Biochemist: Which surface does this 63-residue minibinder cover on its target, a PemK/MazF family type II toxin from Luteibacter?

Target: MGLRSRIRPGMVLVCEFPPQDQIRTGEMTKVRPVVVVNRRMSSRPGLVNVIPISMTPPRVLAPWHVAVPATAMPAGWREKPGTRWAKCDMVATVSIERLRASTRHSRVPVSFVTPETLCAIRTALGYLFEIV

Starting binder: MEYSEKQIFEYIKWIVKPYRKYVWPNLSPKSPKEIKILVKILSFAFPDVSKKEIKKMIKKALQ

The two are predicted to dock like this:
Amino acid sequence: MGLRSRIRPGMVLVCEFPPQDQIRTGEMTKVRPVVVVNRRMSSRPGLVNVIPISMTPPRVLAPWHVAVPATAMPAGWREKPGTRWAKCDMVATVSIERLRASTRHSRVPVSFVTPETLCAIRTALGYLFEIV
Amino acid sequence: MEYSEKQIFEYIKWIVKPYRKYVWPNLSPKSPKEIKILVKILSFAFPDVSKKEIKKMIKKALQ
């Protein structure tokens, strides 16, 4: 059973965002880990909403920035020291075809954030969407 | 990047306050299990700040 049928909130996957010369100013680019934030959508089964994870610290801390432990990263993304930040203000809808379990494809178990970290991410999205 | 104590406390206030309304309605400075969870989450953001200091800031943010 492939990745598409296994998409669950809290999964941490590798996302292929468009290269730098194909984006507009401020859009996410490059290959990055992401957190999946919704269940599979029956209305749009090939799409998923994700939060990019970056090791670049927010210049100005905001309520939509959530630190994620390195242990939640996909294999190959855990080794460098530094804080991993889920930047909820960059929430994006992407094709599931952009997503892989790791940079080495399909050989490792899918990583998840803890329920506690997912709750923090959902609360941070509440700030972004002005419901908190 | 290093953040000031003021920046850290403002951030902790932002993260903690919605929990009382949306996650744990009875959250107070006397909620040891819930505060332990929040300390763990917030310690990921500030590896150079002790969990004891983060706990103090959480309790201050709650009352």

Structural biologist: It covers the target's proline-rich loop around Leu61, strands carrying His65 and Trp85, and the helix from Glu116 to Tyr127 with the tail beyond. All structures and binding outcomes here are computed predictions, not measurements.

Biochemist: The first step is Ala45Met, where the binder's second helix meets target Trp85. Is that bad news for binding?

Structural biologist: Yes, predicted binding suffers badly, and no reliable complex emerges. Methionine is probably too long for the space. The starting design remains the baseline, our best so far.

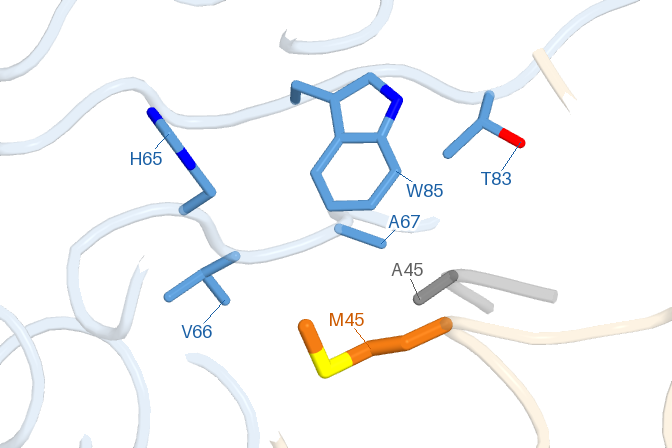
Ala45Met, with the old side chain gray, the new one orange, and target residues including His65 and Trp85 blue. The close-ups each come from a single predicted structure, whose polar contacts are dashed; a bond that most other predictions lack is treated as absent in the text.

Biochemist: Binder Tyr11 touches target Leu61, Ala62 and His65, hydrogen-bonding to the His65 backbone, while binder Phe46 touches Leu61. How does Tyr11Ile with Phe46His rank?

Structural biologist: Far below the baseline, with no dependable placement predicted. Isoleucine cannot supply that hydrogen bond and histidine is more polar than phenylalanine, so either could be responsible.

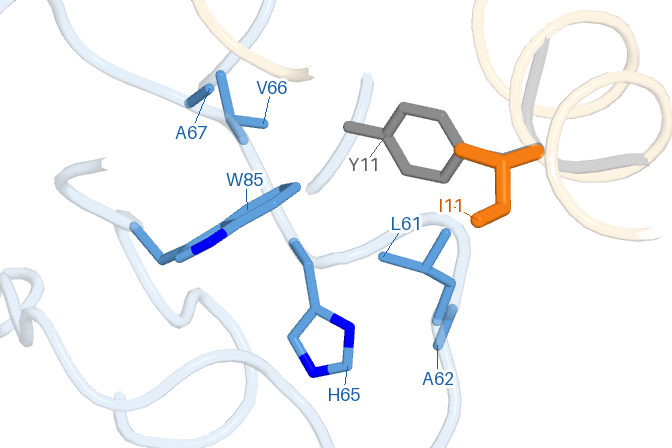
Tyr11Ile, overlaid on the baseline complex, near target Leu61, Ala62 and His65.

Biochemist: Binder Tyr3, in a loop, lies against target Leu61 and hydrogen-bonds to the backbone of target Pro58. Up, down or flat for Tyr3Ala?

Structural biologist: Sharply down in the prediction, leaving the binder's position uncertain. The ring and hydroxyl likely fasten this end to the target's loop.

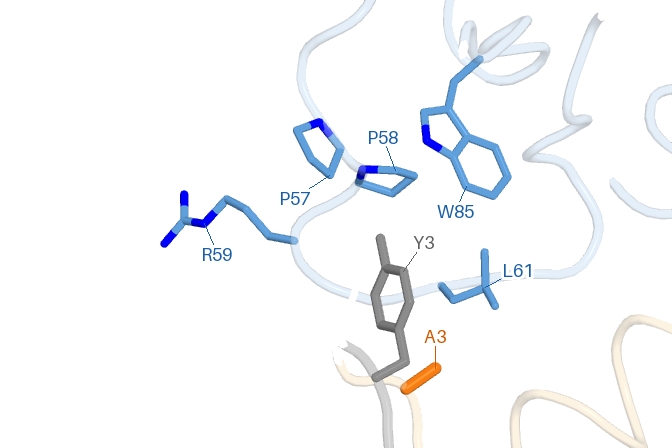
Tyr3Ala beside target Pro58 and Leu61.

Biochemist: Binder Trp14 contacts target Ala62, Pro63 and Tyr127, with a backbone hydrogen bond to Tyr127; binder Ile41 meets target Glu116. Does Trp14Pro with Ile41Asn make the binder less effective?

Structural biologist: Yes, much less, as modeled, with no trustworthy arrangement. Proline may disrupt the first helix, and asparagine may weaken the second's nonpolar packing.

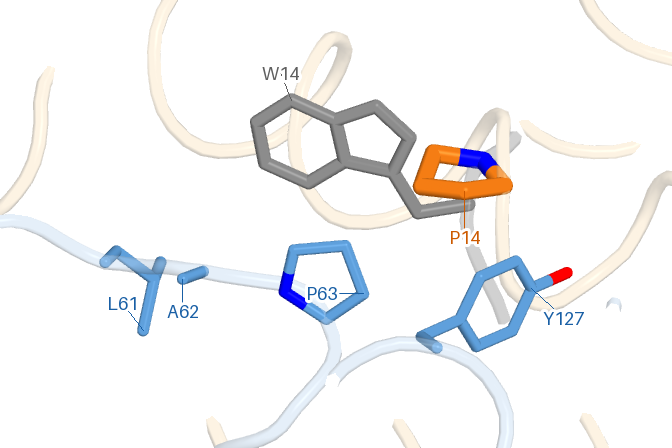
Trp14Pro near target Ala62, Pro63 and Tyr127.

Biochemist: Binder Tyr22 hydrogen-bonds to the target's Ile131 backbone and touches its Val132. Is Tyr22Arg bad news alongside Phe46Leu, next to target Leu61?

Structural biologist: Yes, expected binding suffers greatly, and the binder finds no convincing fit. Losing either aromatic ring could explain it.

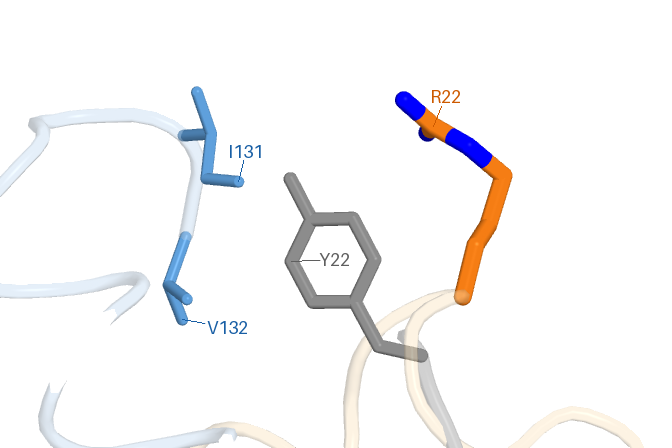
Tyr22Arg beside target Ile131 and Val132.

Biochemist: Ile15, in the binder's first helix, only grazes target Pro63 and His65. Where does Ile15Val rank?

Structural biologist: Below the baseline in predicted binding. Valine makes no lasting contact, binder Trp14 loses its hydrogen bond, and binder Tyr11 stops resting on target His65. Other contacts form, so the shorter side chain may let the helix resettle less favorably.

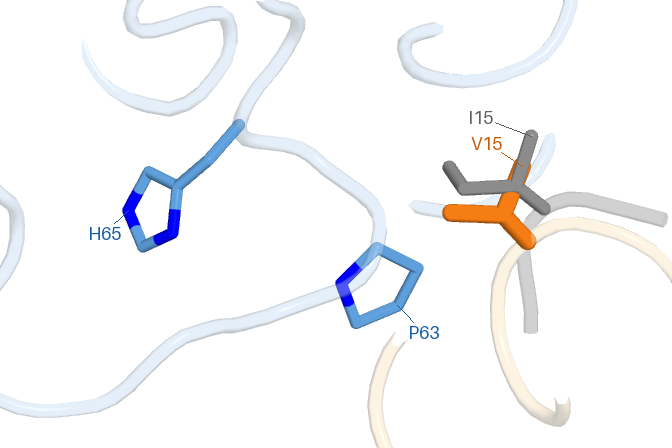
Ile15Val near target Pro63 and His65.

Biochemist: Phe46Tyr adds just a hydroxyl to the binder loop residue touching target Leu61. Up, down or flat?

Structural biologist: Steeply down, by prediction, with no credible docking. The site probably lacks room or a hydrogen-bond partner for that hydroxyl.

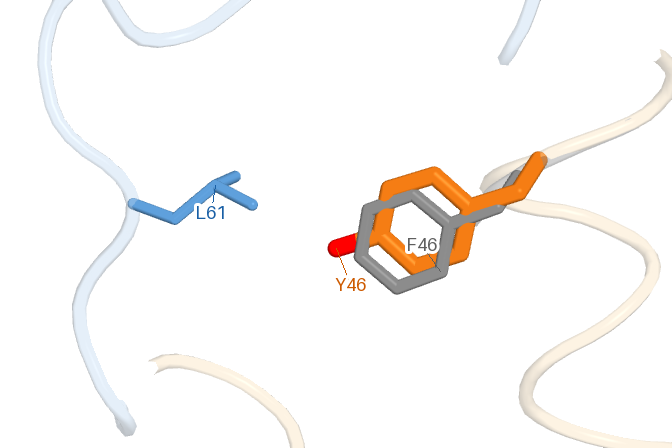
Phe46Tyr beside target Leu61.

Biochemist: Binder Tyr19 rests on target Cys119, and binder Tyr22 holds the target's tail. Is Tyr19Glu with Tyr22Asp less effective?

Structural biologist: Yes, far less in the model, which cannot place it reliably. Burying carboxylates where rings once sat is probably costly, though neither substitution is isolated.

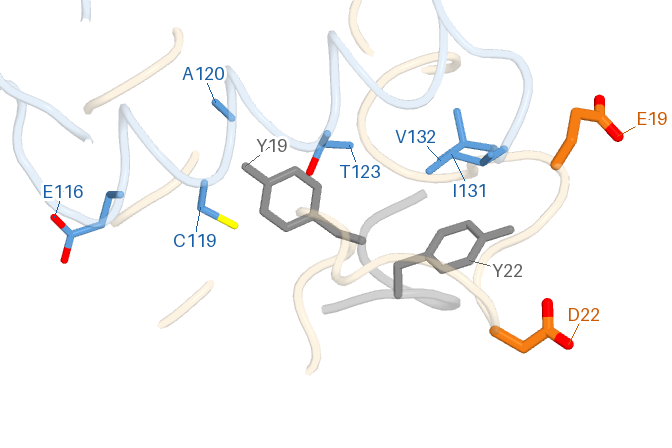
Tyr19Glu and Tyr22Asp, overlaid on the baseline complex, near target Cys119, Ile131 and Val132.

Biochemist: Trp14Leu shrinks the binder side chain lying against target Ala62, Pro63 and Tyr127. Bad news?

Structural biologist: No, good news: predicted binding rises, and this becomes the baseline. Leucine keeps only the Pro63 contact, but binder Ile15 now joins it there, and binder Tyr19 moves from target Cys119 to Ala120 and Thr123. A smaller, helix-friendly side chain may let the helix seat better.

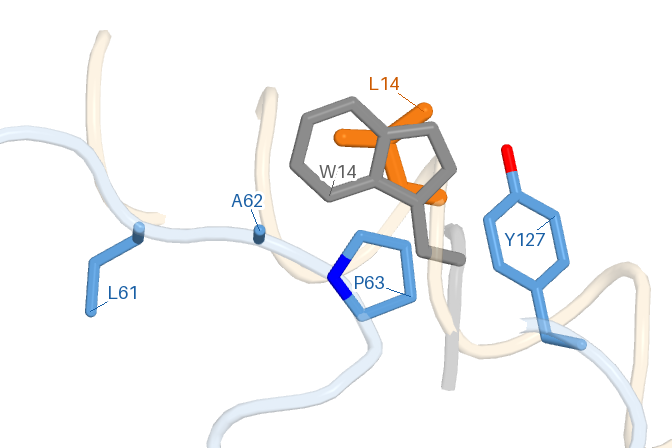
Trp14Leu near target Ala62, Pro63 and Tyr127.

Biochemist: With binder Tyr19 on target Ala120 and Thr123, and binder Phe44 on target Ala67 and Pro69, how does Tyr19Ile plus Phe44Ala rank?

Structural biologist: Far below the new baseline, with no secure complex predicted. Each helix gives up a broad ring, likely leaving nonpolar target surface uncovered.

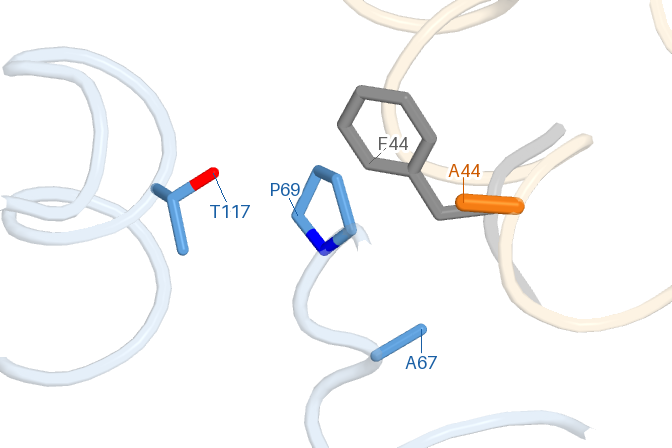
Phe44Ala near target Ala67 and Pro69.

Biochemist: In this baseline, binder Lys21 hydrogen-bonds to the target's Ile131 backbone and touches its Val132. Up, down or flat for Lys21Phe?

Structural biologist: Far down, as computed. Phenylalanine finds no stable contact, binder Tyr22 lets go of target Gly126, and binder Tyr19 leaves target Ala120. Lysine's amine may help hold the tail, supporting its neighbors' contacts.

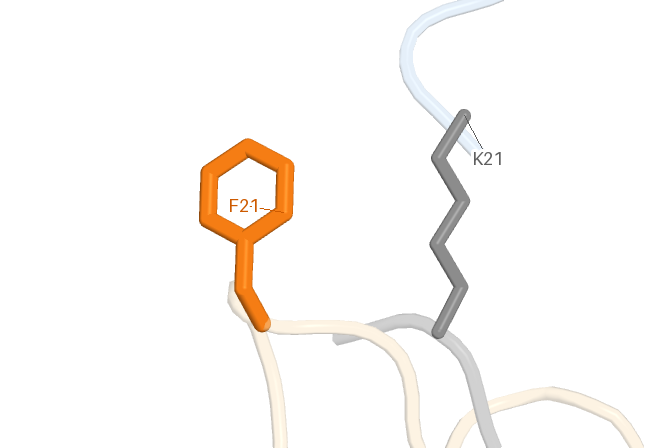
Lys21Phe, with the earlier binder overlaid on the new complex and no target residue near enough to draw.

Biochemist: Binder Ile15 now sits against target Pro63. Does Ile15Val make this baseline less effective?

Structural biologist: No, it is predicted to be about equally effective, and isoleucine stays. Valine only brushes Pro63. Since the same substitution hurts beside binder Trp14, its cost apparently depends on that neighbor.

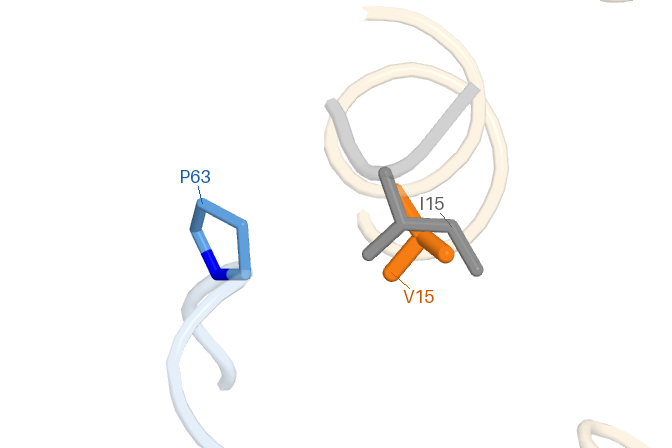
Ile15Val beside target Pro63.

Biochemist: Binder Ala45 still faces target Trp85. Is Ala45Tyr bad news?

Structural biologist: Yes, modeled binding suffers severely, with no clear bound arrangement. As with methionine, crowding is the likely cause.

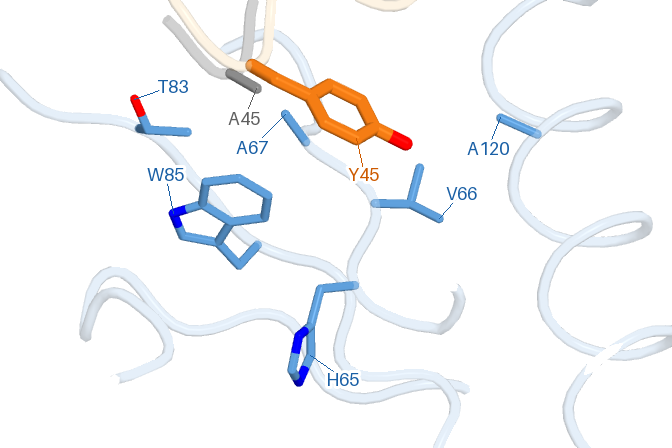
Ala45Tyr near target His65, Ala67 and Trp85.

Biochemist: Binder Met1 touches target Pro57, and binder Pro18 touches target Thr123 and Tyr127. Where does Met1Ser with Pro18Ala rank?

Structural biologist: Above the baseline in the prediction, so both carry forward. Serine has no persistent contact and alanine only skims proline's partners, but binder Tyr19 gains a hydrogen bond to the target's Ala120 backbone, and binder Tyr22 reaches target Thr123. Removing proline may relax the first helix, though this step cannot apportion credit.

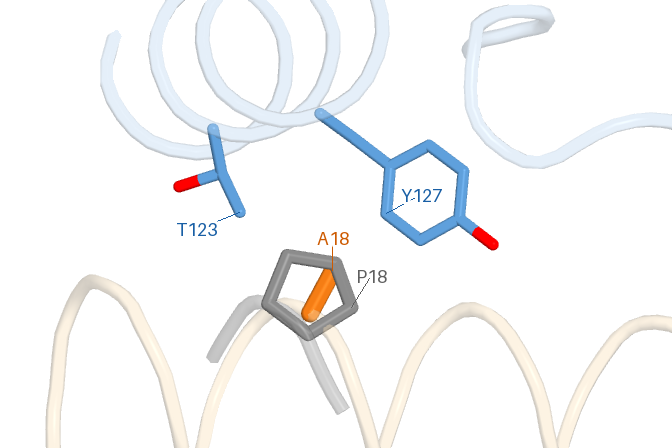
Pro18Ala near target Thr123 and Tyr127.

Biochemist: Binder Leu14 meets target Pro63, and binder Val23 meets target Cys119 and Thr123. Up, down or flat for Leu14Thr with Val23Glu?

Structural biologist: Down, as predicted. Threonine still touches Pro63, while glutamate retains only Cys119. Both put polar groups on largely nonpolar patches, which may explain the decline.

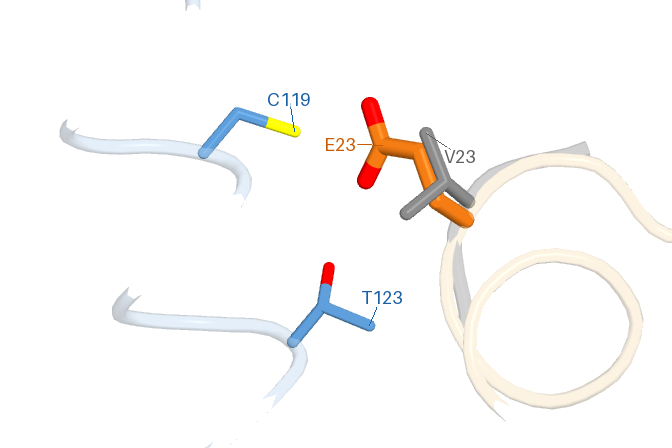
Val23Glu near target Cys119 and Thr123.

Biochemist: Lys40, in the binder's second helix, has no consistent target contact. Does Lys40Glu make it less effective?

Structural biologist: No, expected binding is about equal, and the baseline keeps lysine. Glutamate also stays out of the interface, probably explaining why the charge reversal is tolerated.

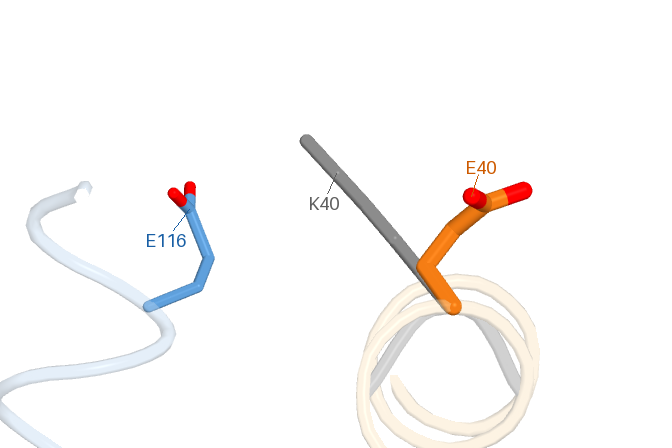
Lys40Glu with target Glu116.

Biochemist: Binder Tyr11 touches target Leu61 and Ala62 and bonds to the His65 backbone. Binder Tyr22 now touches target Thr123, Gly126, Tyr127 and Ile131, bonding to the Gly126 and Ile131 backbones. Is Tyr11Leu with Tyr22Leu bad news?

Structural biologist: Yes, predicted binding suffers heavily. The leucines cover much the same patches, but those hydrogen bonds vanish, and binder Ile15, Tyr19 and Val23 lose contacts. Nonpolar packing alone seems insufficient at one or both sites.

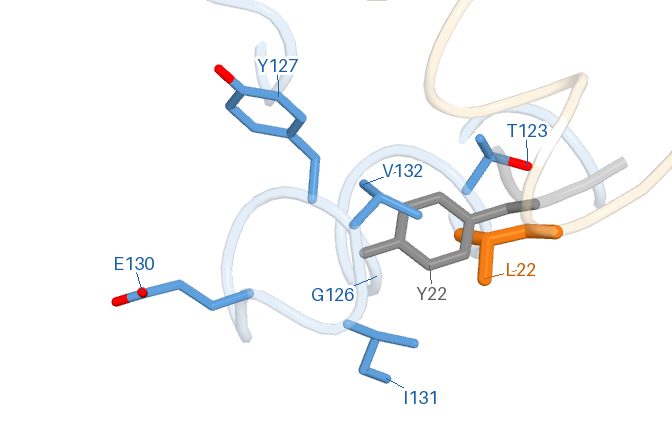
Tyr22Leu near target Thr123, Gly126, Ile131 and Val132.

Biochemist: Which design is best overall?

Structural biologist: The one carrying Met1Ser, Trp14Leu and Pro18Ala, predicted to bind far better than the start, with a confidently modeled interface.

Its sequence: SEYSEKQIFEYIKLIVKAYRKYVWPNLSPKSPKEIKILVKILSFAFPDVSKKEIKKMIKKALQ

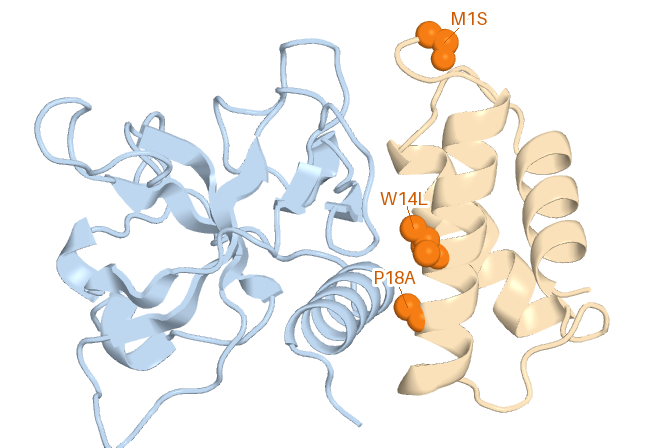
The final complex, with the target pale blue, the binder pale orange, and side chains changed from the start as orange spheres.

Biochemist: So what does this target want from a binder?

Structural biologist: The predictions favor tyrosines at binder positions 3, 11, 19 and 22, combining ring packing with hydrogen bonds to the target's backbone, plus Lys21 near its tail. They favor the binder's nonpolar Val23, Ile37 and Ile41 along the target helix, Phe44 and Phe46 toward the strand and loop, and tiny Ala45 against target Trp85. Support for positions 11, 19, 22, 23, 41 and 44 comes from paired substitutions, and for 37 from contacts alone.

In the binder's first helix, they prefer leucine to tryptophan at 14, and possibly alanine to proline at 18, even though both touch less of the target. They disfavor bulk at 45, a hydroxyl at 46, phenylalanine at 21, loss of the anchoring tyrosines and, less certainly, charges on the nonpolar contact face.